The target is the hydroxyphenylacetyl-CoA thioesterase PaaI from Ilumatobacter sp.

Target sequence: MHGRDPSAEAFGISVVDAGPGTATVEMRVAPWMCNGLGTCHGGVVFTLADSAMAFASNGGGEVAFAVAASVDLVAPASEGDVLRATATEQWSGGRTGLYDATVTRDDGSTVAVFRGRVRRTGATVLGTTVLEGDGS

Starting nanobody, numbered sequentially along the chain: QVKLEESGGGLVQAGGSLRLSCAASGRTFWILIVGWFRQTPGKERELVAAIIVISGNTHYADSVKGRFTISRDNAKSTVYLQMNSLKPEDTAVYYCAALGPLSSAAYWGPGTQVTVSS

Predicted structure:
Amino acid sequence: MHGRDPSAEAFGISVVDAGPGTATVEMRVAPWMCNGLGTCHGGVVFTLADSAMAFASNGGGEVAFAVAASVDLVAPASEGDVLRATATEQWSGGRTGLYDATVTRDDGSTVAVFRGRVRRTGATVLGTTVLEGDGS
Amino acid sequence: QVKLEESGGGLVQAGGSLRLSCAASGRTFWILIVGWFRQTPGKERELVAAIIVISGNTHYADSVKGRFTISRDNAKSTVYLQMNSLKPEDTAVYYCAALGPLSSAAYWGPGTQVTVSS
């Protein structure tokens, strides 16, 4: 077990669903993520949305990294809330991908809205360069 | 990518102090949260302290509250754990971990041993 799972799961982030250009992740707001009033820090909410973009943008096997992102925190999240972030590719061209994500609580209410931009590297998640496809 | 490296571990007598360092290199701008974890043989890693890098806000496990202080030096891309009033129960391998860019995986350091003798 030790050293086999370096994933975001150590911070409590689980993948619910993932496919090309889309991903949903979820996380329970843990006590350590909160201020003294039990409110989840905005940086944690931002991280959850960024993770959704990570799975959405890397789901095709090509390594990508974030180059810009913004988040609007529109409602607080509390200790014990289960947050979901769904990221969806809004545009792809060349090595650039644009993603939107929404973070919601169990009751469906919105906690945050996120926009990110990734740059694809040309390398695969298995460490090989992604070559020009055959057009299929 | 981000590389993390812990230092500052060692052997200390109960009641003593140590300061651990977690130095980050690479694409560190996007790191939002840093946590110190510890692991004893046969147990899972447990969170000891965390800092929200941008705000400076901190959280501590109850077992270390009042004795340990997490802090940061953004100019050096380094997070510290000041451990005071150490007890034998604090003996563990201490790891730093970070959530950074495209956090499909947390970044972990290799760990540093802290041994507190009675």
């Amino acid at each position: 077990m030790h050293g086999r799972d370096p994933s975001a799961e150590a911070f409590g982030i689980s993948v619910v669903d993932a496919g090309p250009g889309t991903a949903t992740v979820e996380m329970r707001v843990a006590p350590w993520m909160c201020n003294g009033l039990g409110t989840c820090h905005g940086g944690v909410v931002f991280t959850l949305a960024d993770s959704a973009m990570a799975f959405a943008s890397n789901g095709g096997g090509e390594v990508a990294f974030a180059v810009a992102a913004s988040v609007d925190l529109v409602a607080p999240a509390s200790e014990g809330d289960v947050l979901r972030a769904t990221a969806t590719e809004q545009w792809s061209g060349g090595r650039t991908g644009l993603y939107d994500a929404t973070v919601t609580r169990d009751d469906g209410s919105t906690v945050a809205v996120f926009r990110g931009r990734v740059r694809r590297t040309g390398a695969t998640v298995l460490g090989t360069t992604v070559l020009e496809g055959d057009g299929s | 990518q981000v590389k993390l490296e812990e230092s500052g571990g060692g052997l200390v007598q109960a009641g003593g102090s140590l300061r651990l360092s977690c130095a980050a290199s690479g694409r560190t701008f996007w790191i939002l949260i840093v946590g110190w974890f510890r692991q004893t043989p046969g147990k899972e890693r447990e969170l000891v302290a965390a800092i929200i890098v941008i705000s400076g806000n901190t959280h501590y496990a109850d077992s270390v509250k009042g004795r340990f202080t997490i802090s940061r030096d953004n100019a050096k891309s380094t997070v510290y754990l000041q451990m005071n009033s150490l007890k034998p129960e604090d003996t563990a391998v201490y790891y730093c971990a970070a959530l950074g860019p495209l956090s499909s995986a947390a970044y972990w350091g290799p760990g540093t041993q802290v041994t507190v003798s009675s």

All structures and binding effects here are predicted by computation, and none is measured in a laboratory.

Trial 1 changes the binder's isoleucine 52 to tyrosine in CDR2 and leucine 102 to aspartate in CDR3. Predicted affinity falls relative to the baseline, the best design so far, which here is the starting nanobody. One replacement adds an aromatic ring and the other a negative charge, but neither design has a reliable pose, so no contact explains the loss. Both replacements are dropped.

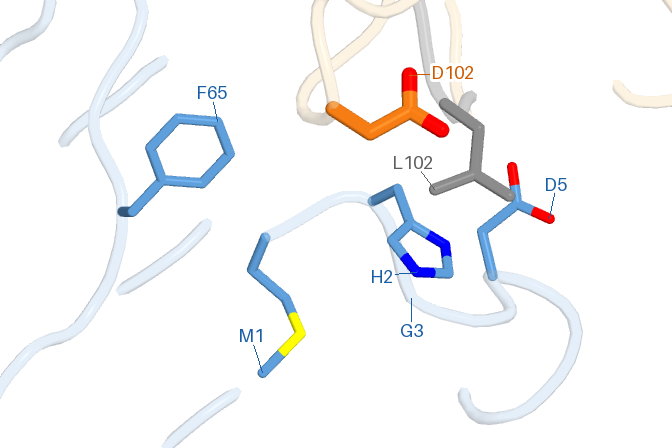
Leucine 102 to aspartate near target Asp5 and Phe65, with the old binder overlaid on the new pose, the old side chain gray, the new one orange and target residues blue. Dashes in these pictures mark polar contacts in a single prediction; the description keeps to bonds found in a majority of the models.

In trial 2, changing histidine 59 to methionine in CDR2 leaves predicted binding about as it is. A polar ring gives way to a flexible, nonpolar chain, and the binder's placement is uncertain with either. His59 stays.

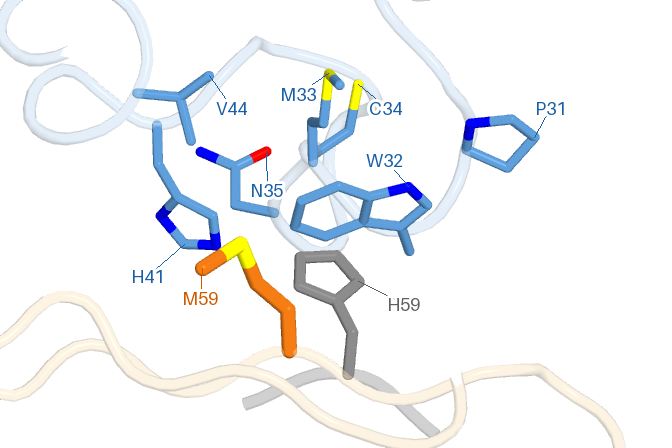
Histidine 59 to methionine, with target Trp32, Met33 and His41.

Trial 3 takes glycine 100 to tyrosine in CDR3, and the predicted hold on the target is looser. Tyrosine adds bulk and restricts the backbone. Either might matter, but without a dependable pose the cause remains open, and the baseline keeps Gly100.

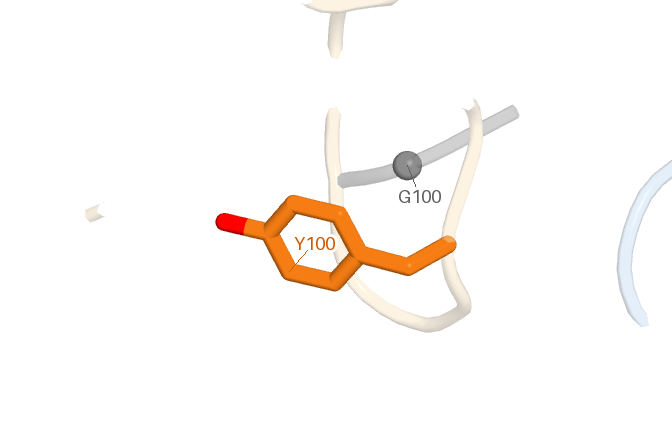
Glycine 100 to tyrosine, with no target residue close enough to be drawn.

Trial 4 changes leucine 99 to phenylalanine in CDR3, and all told the variant is predicted to bind more weakly. The side chain remains hydrophobic but becomes larger and flat. Neither version has contacts that can be trusted, and Leu99 is retained.

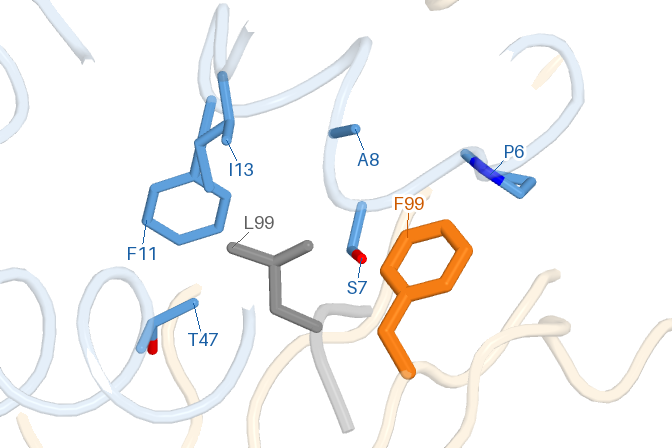
Leucine 99 to phenylalanine, with target Ser7, Ala8, Phe11 and Thr47.

Under trial 5, arginine 27 to glutamine in CDR1 with glycine 100 to glutamate in CDR3, predicted binding is worse. Both replacements make the binder more negative, although the unresolved pose gives no grounds for blaming a particular repulsion. Neither is kept.

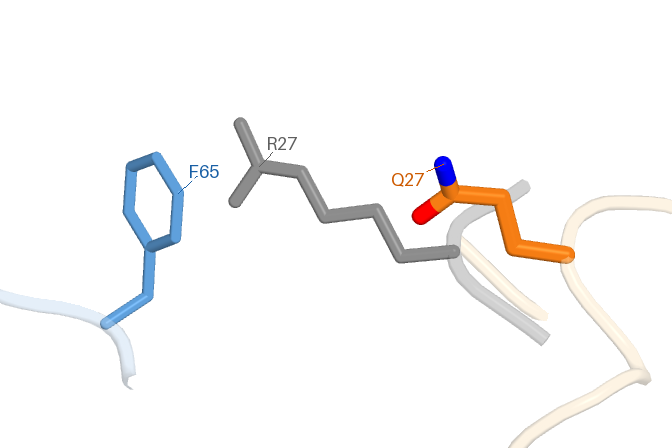
Arginine 27 to glutamine, with target Phe65.

In trial 6, isoleucine 33 to aspartate in CDR1 makes for a worse predicted binder. Aspartate is costly to bury without a polar partner, so this position may prefer a hydrophobic residue. That is an inference from chemistry alone, since the pose is still uncertain. Ile33 stays.

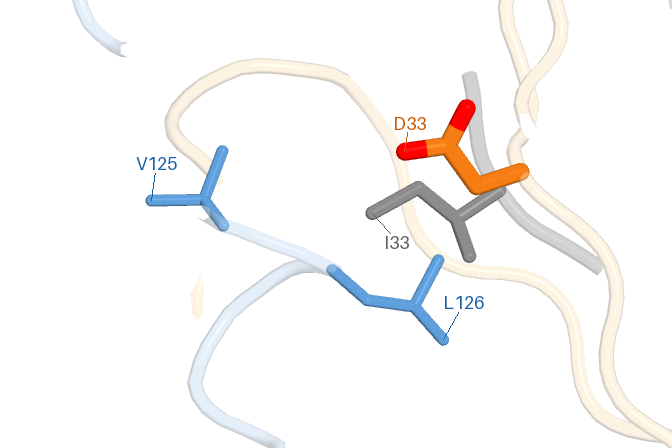
Isoleucine 33 to aspartate near target Val125 and Leu126, with the old binder overlaid on the new pose.

Trial 7 pairs alanine 50 to leucine in CDR2 with glycine 100 to asparagine in CDR3, and computed affinity falls relative to the baseline. Both positions grow larger, but there are no reliable contacts to tell their effects apart. The pair is discarded.

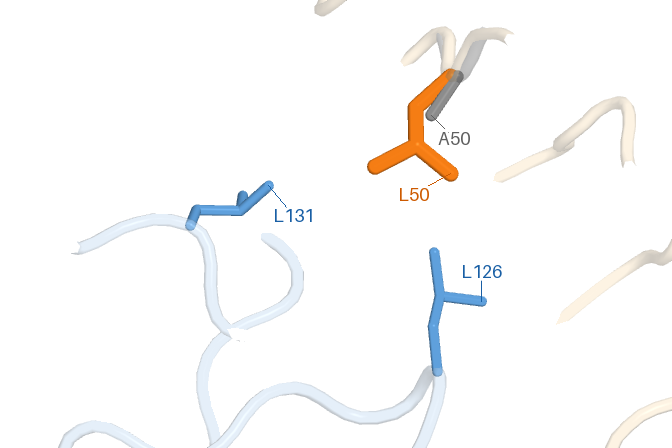
Alanine 50 to leucine near target Leu126 and Leu131, with the old binder overlaid on the new pose.

In trial 8, changing leucine 99 to tryptophan in CDR3 weakens predicted binding. As with phenylalanine, an aromatic ring does worse than leucine, which suggests a limit on size or shape here, though no settled pose confirms it. The baseline is unchanged.

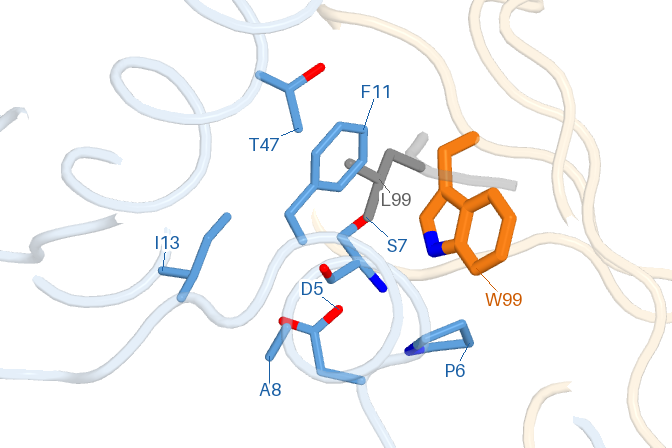
Leucine 99 to tryptophan, with target Ser7, Ala8, Phe11 and Thr47.

Trial 9 combines arginine 27 to tyrosine in CDR1 with serine 103 to arginine in CDR3. The predicted hold is about the same. A positive charge effectively moves between loops, and with the pose undetermined, the replacements could be neutral or could cancel out. Neither is carried forward.

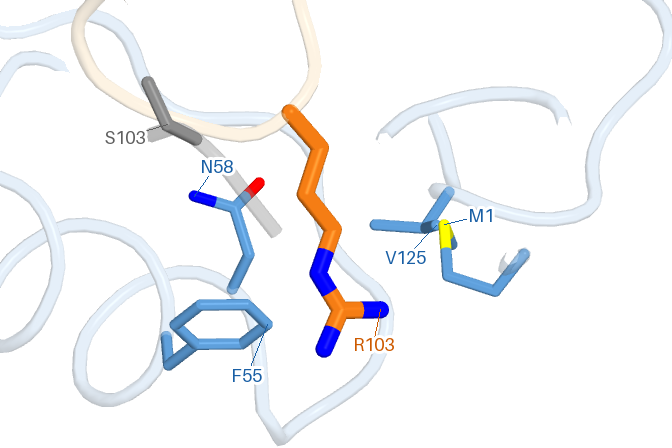
Serine 103 to arginine near target Phe55 and Asn58, with the old binder overlaid on the new pose.

Trial 10 changes alanine 106 to glycine in CDR3, and the variant is predicted to bind much more strongly. With alanine the binder has no reliable placement. With glycine it has one, and the backbone of Gly106 hydrogen bonds to Ser7 in a target helix, including a bond between the two backbones. Removing the methyl group probably lets the loop approach more closely, or take a shape that alanine disfavors. This variant becomes the baseline.

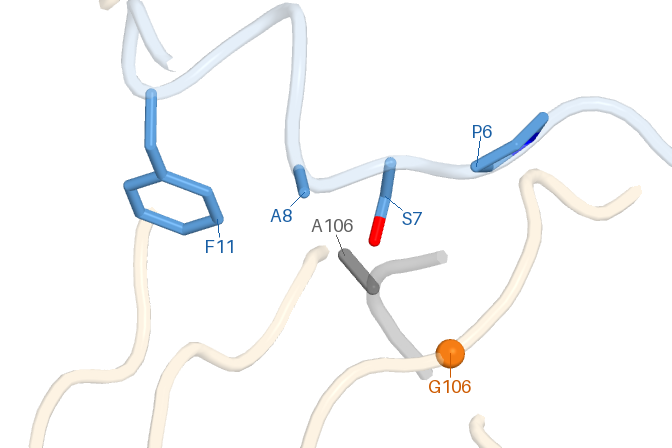
Alanine 106 to glycine, with target Pro6, Ser7, Ala8 and Phe11.

Under trial 11, leucine 32 to glutamate in CDR1 with alanine 105 to glycine in CDR3, predicted binding is far better. Glu32 lies against target Gly43 and Val44, just as leucine does. Ala105 has no consistent contact, whereas Gly105 forms backbone hydrogen bonds with the backbones of target Ser7 and Ala8.

Elsewhere in the binder, the Ala98 backbone gains a bond to target Ser7, Leu102 reaches target Ala68, and Ile52 trades target His41 for Trp32. Binder Leu47 and Pro101 lose touch with target Trp32 and Asp50, respectively. A second glycine plausibly fits the loop more snugly against the helix, but glutamate's share of the gain cannot be separated out. Both replacements enter the baseline.

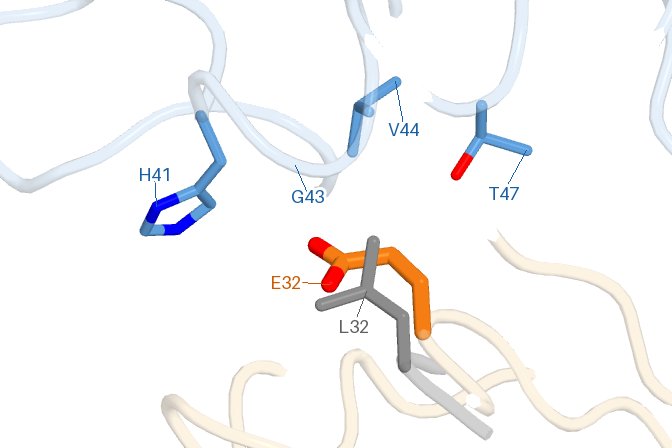
Leucine 32 to glutamate, with target His41, Gly43, Val44 and Thr47.

In trial 12, isoleucine 33 to valine in CDR1 with leucine 102 to proline in CDR3 makes for a far worse predicted binder. Val33 keeps isoleucine's contacts with target Phe11 and Trp32. Leu102 rests on target Ala66, Ala68 and Ala69 and bonds through its backbone to target Asp50. Pro102 gives these up for contact with target Phe65 and a backbone bond to target Asn58.

The pose shifts, and despite some new packing on target His41 and Asp50, binder Asn57 and Ser104 lose their bonds to the backbones of target Cys34 and Ala66. Proline has no amide hydrogen to donate and lacks leucine's reach, making it the likelier cause, though it is not tested alone. Neither replacement is kept.

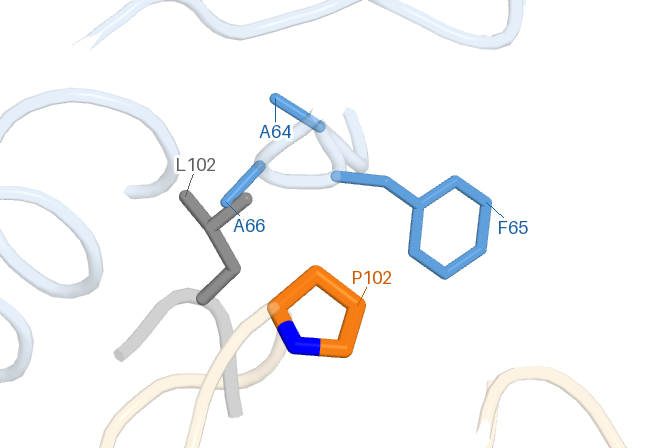
Leucine 102 to proline near target Ala64, Phe65 and Ala66, with the old binder overlaid on the new pose.

Trial 13 changes glycine 100 to alanine and glycine 106 to alanine, both in CDR3, and predicted affinity falls steeply. Gly100 only grazes target Thr47 and Asp50, and Ala100 grazes just Asp50. Gly106, whose backbone bonds to target Arg4 in the current baseline, gives way to an alanine that presses on target Ser7 and Phe11.

The binder shifts, losing the bond from Ala98 to target Ser7 and the packing of Leu99 on target Ala8 and Glu32 on target Val44. A methyl group at 106 may prop the loop away from the helix, consistent with trial 10. Position 100 may also contribute, since every variant lacking its glycine has fared worse. Both glycines stay.

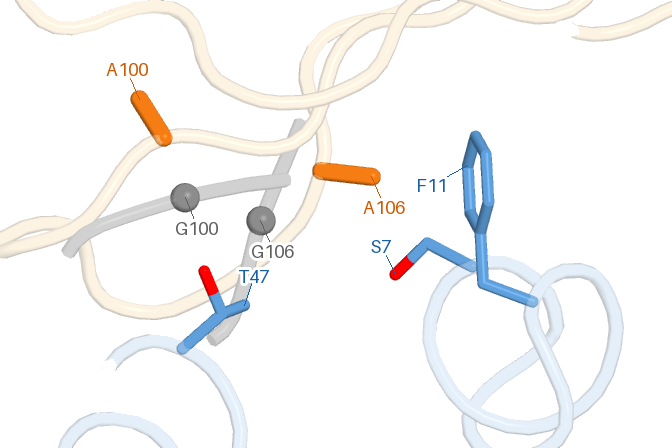
Glycine 106 to alanine and glycine 100 to alanine, with target Ser7, Phe11 and Thr47.

In trial 14, changing alanine 97 to lysine at the base of CDR3 weakens predicted binding. Alanine touches target Phe11, and lysine reaches Ala10 as well, while binder Leu47 and Ala50 also come against Phe11. However, binder Ala98 and Gly105 lose their backbone bonds to target Ser7, and Leu99 leaves target Ala8. The long, charged chain seems to disturb the close fit along the helix by more than the added packing repays. Ala97 remains.

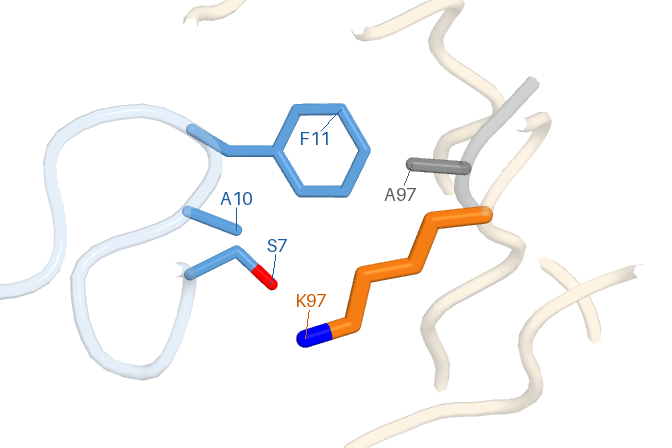
Alanine 97 to lysine, with target Ser7, Ala10 and Phe11.

Trial 15 changes tryptophan 30 to serine in CDR1 and isoleucine 52 to leucine in CDR2. The predicted hold on the target is tighter. Neither residue at position 30 makes lasting contact. Ile52 meets only target Trp32, whereas Leu52 also meets Met33, His41 and Val44. Binder Pro101 gains target Thr47, and Glu32 loses target Val44. Leucine branches farther from the backbone than isoleucine and may fill this largely hydrophobic patch better, though an indirect effect of serine cannot be excluded. Both replacements are kept.

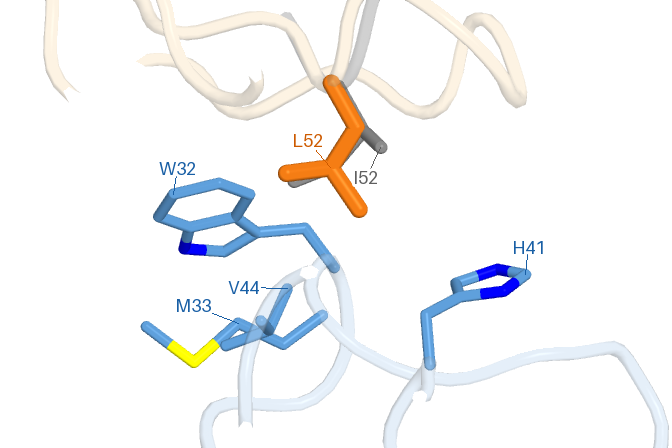
Isoleucine 52 to leucine, with target Trp32, Met33, His41 and Val44.

The best design overall is the trial 15 variant, carrying Ser30, Glu32, Leu52, Gly105 and Gly106. It has a confidently modelled interface and is predicted to bind far better than the starting nanobody.

Final sequence: QVKLEESGGGLVQAGGSLRLSCAASGRTFSIEIVGWFRQTPGKERELVAAILVISGNTHYADSVKGRFTISRDNAKSTVYLQMNSLKPEDTAVYYCAALGPLSSGGYWGPGTQVTVSS

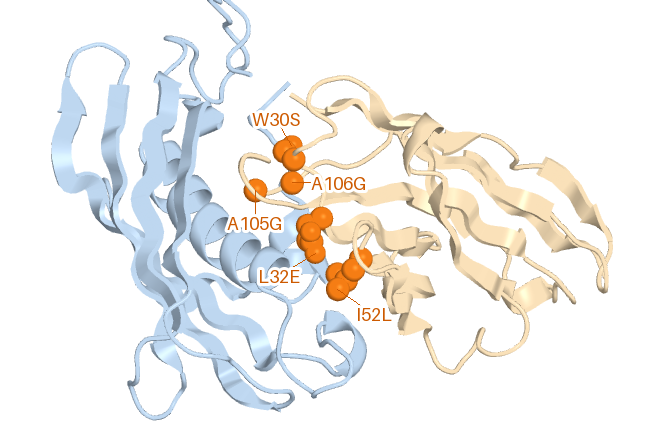
The whole final complex, with the target pale blue, the binder pale orange and side chains that differ from the start as orange spheres.

Against this target, the predictions favor a CDR3 whose backbone lies close to the helix bearing Ser7 and Ala8. Binder positions 98, 105 and 107 supply backbone hydrogen bonds there, and glycine is preferred at 106 and probably at 105 and 100. Around them, target Phe11 takes nonpolar packing from binder Ile33, Phe37, Ala97 and Leu99, while target Asp5 forms a salt bridge with framework Arg45 and a backbone hydrogen bond with framework Trp108.

Two other patches complete the modelled interface. Around target Trp32 and His41, the predictions favor leucine at binder position 52, with Asn57 bonding to the target backbone. Along target Ala66 to Ala69, they favor leucine at binder position 102, which also offers a backbone bond to target Asp50, with binder Arg27 and Ser104 bonding to the backbone of Ala66.

The predictions argue against lysine at binder position 97, alanine at 106 and probably proline at 102. With less certainty, since no reliable pose supports them, they also disfavor aromatic rings at 99, aspartate at 33 and tyrosine at 100. Extra side-chain contact appears to be a poor trade when it costs the backbone bonds to target Ser7.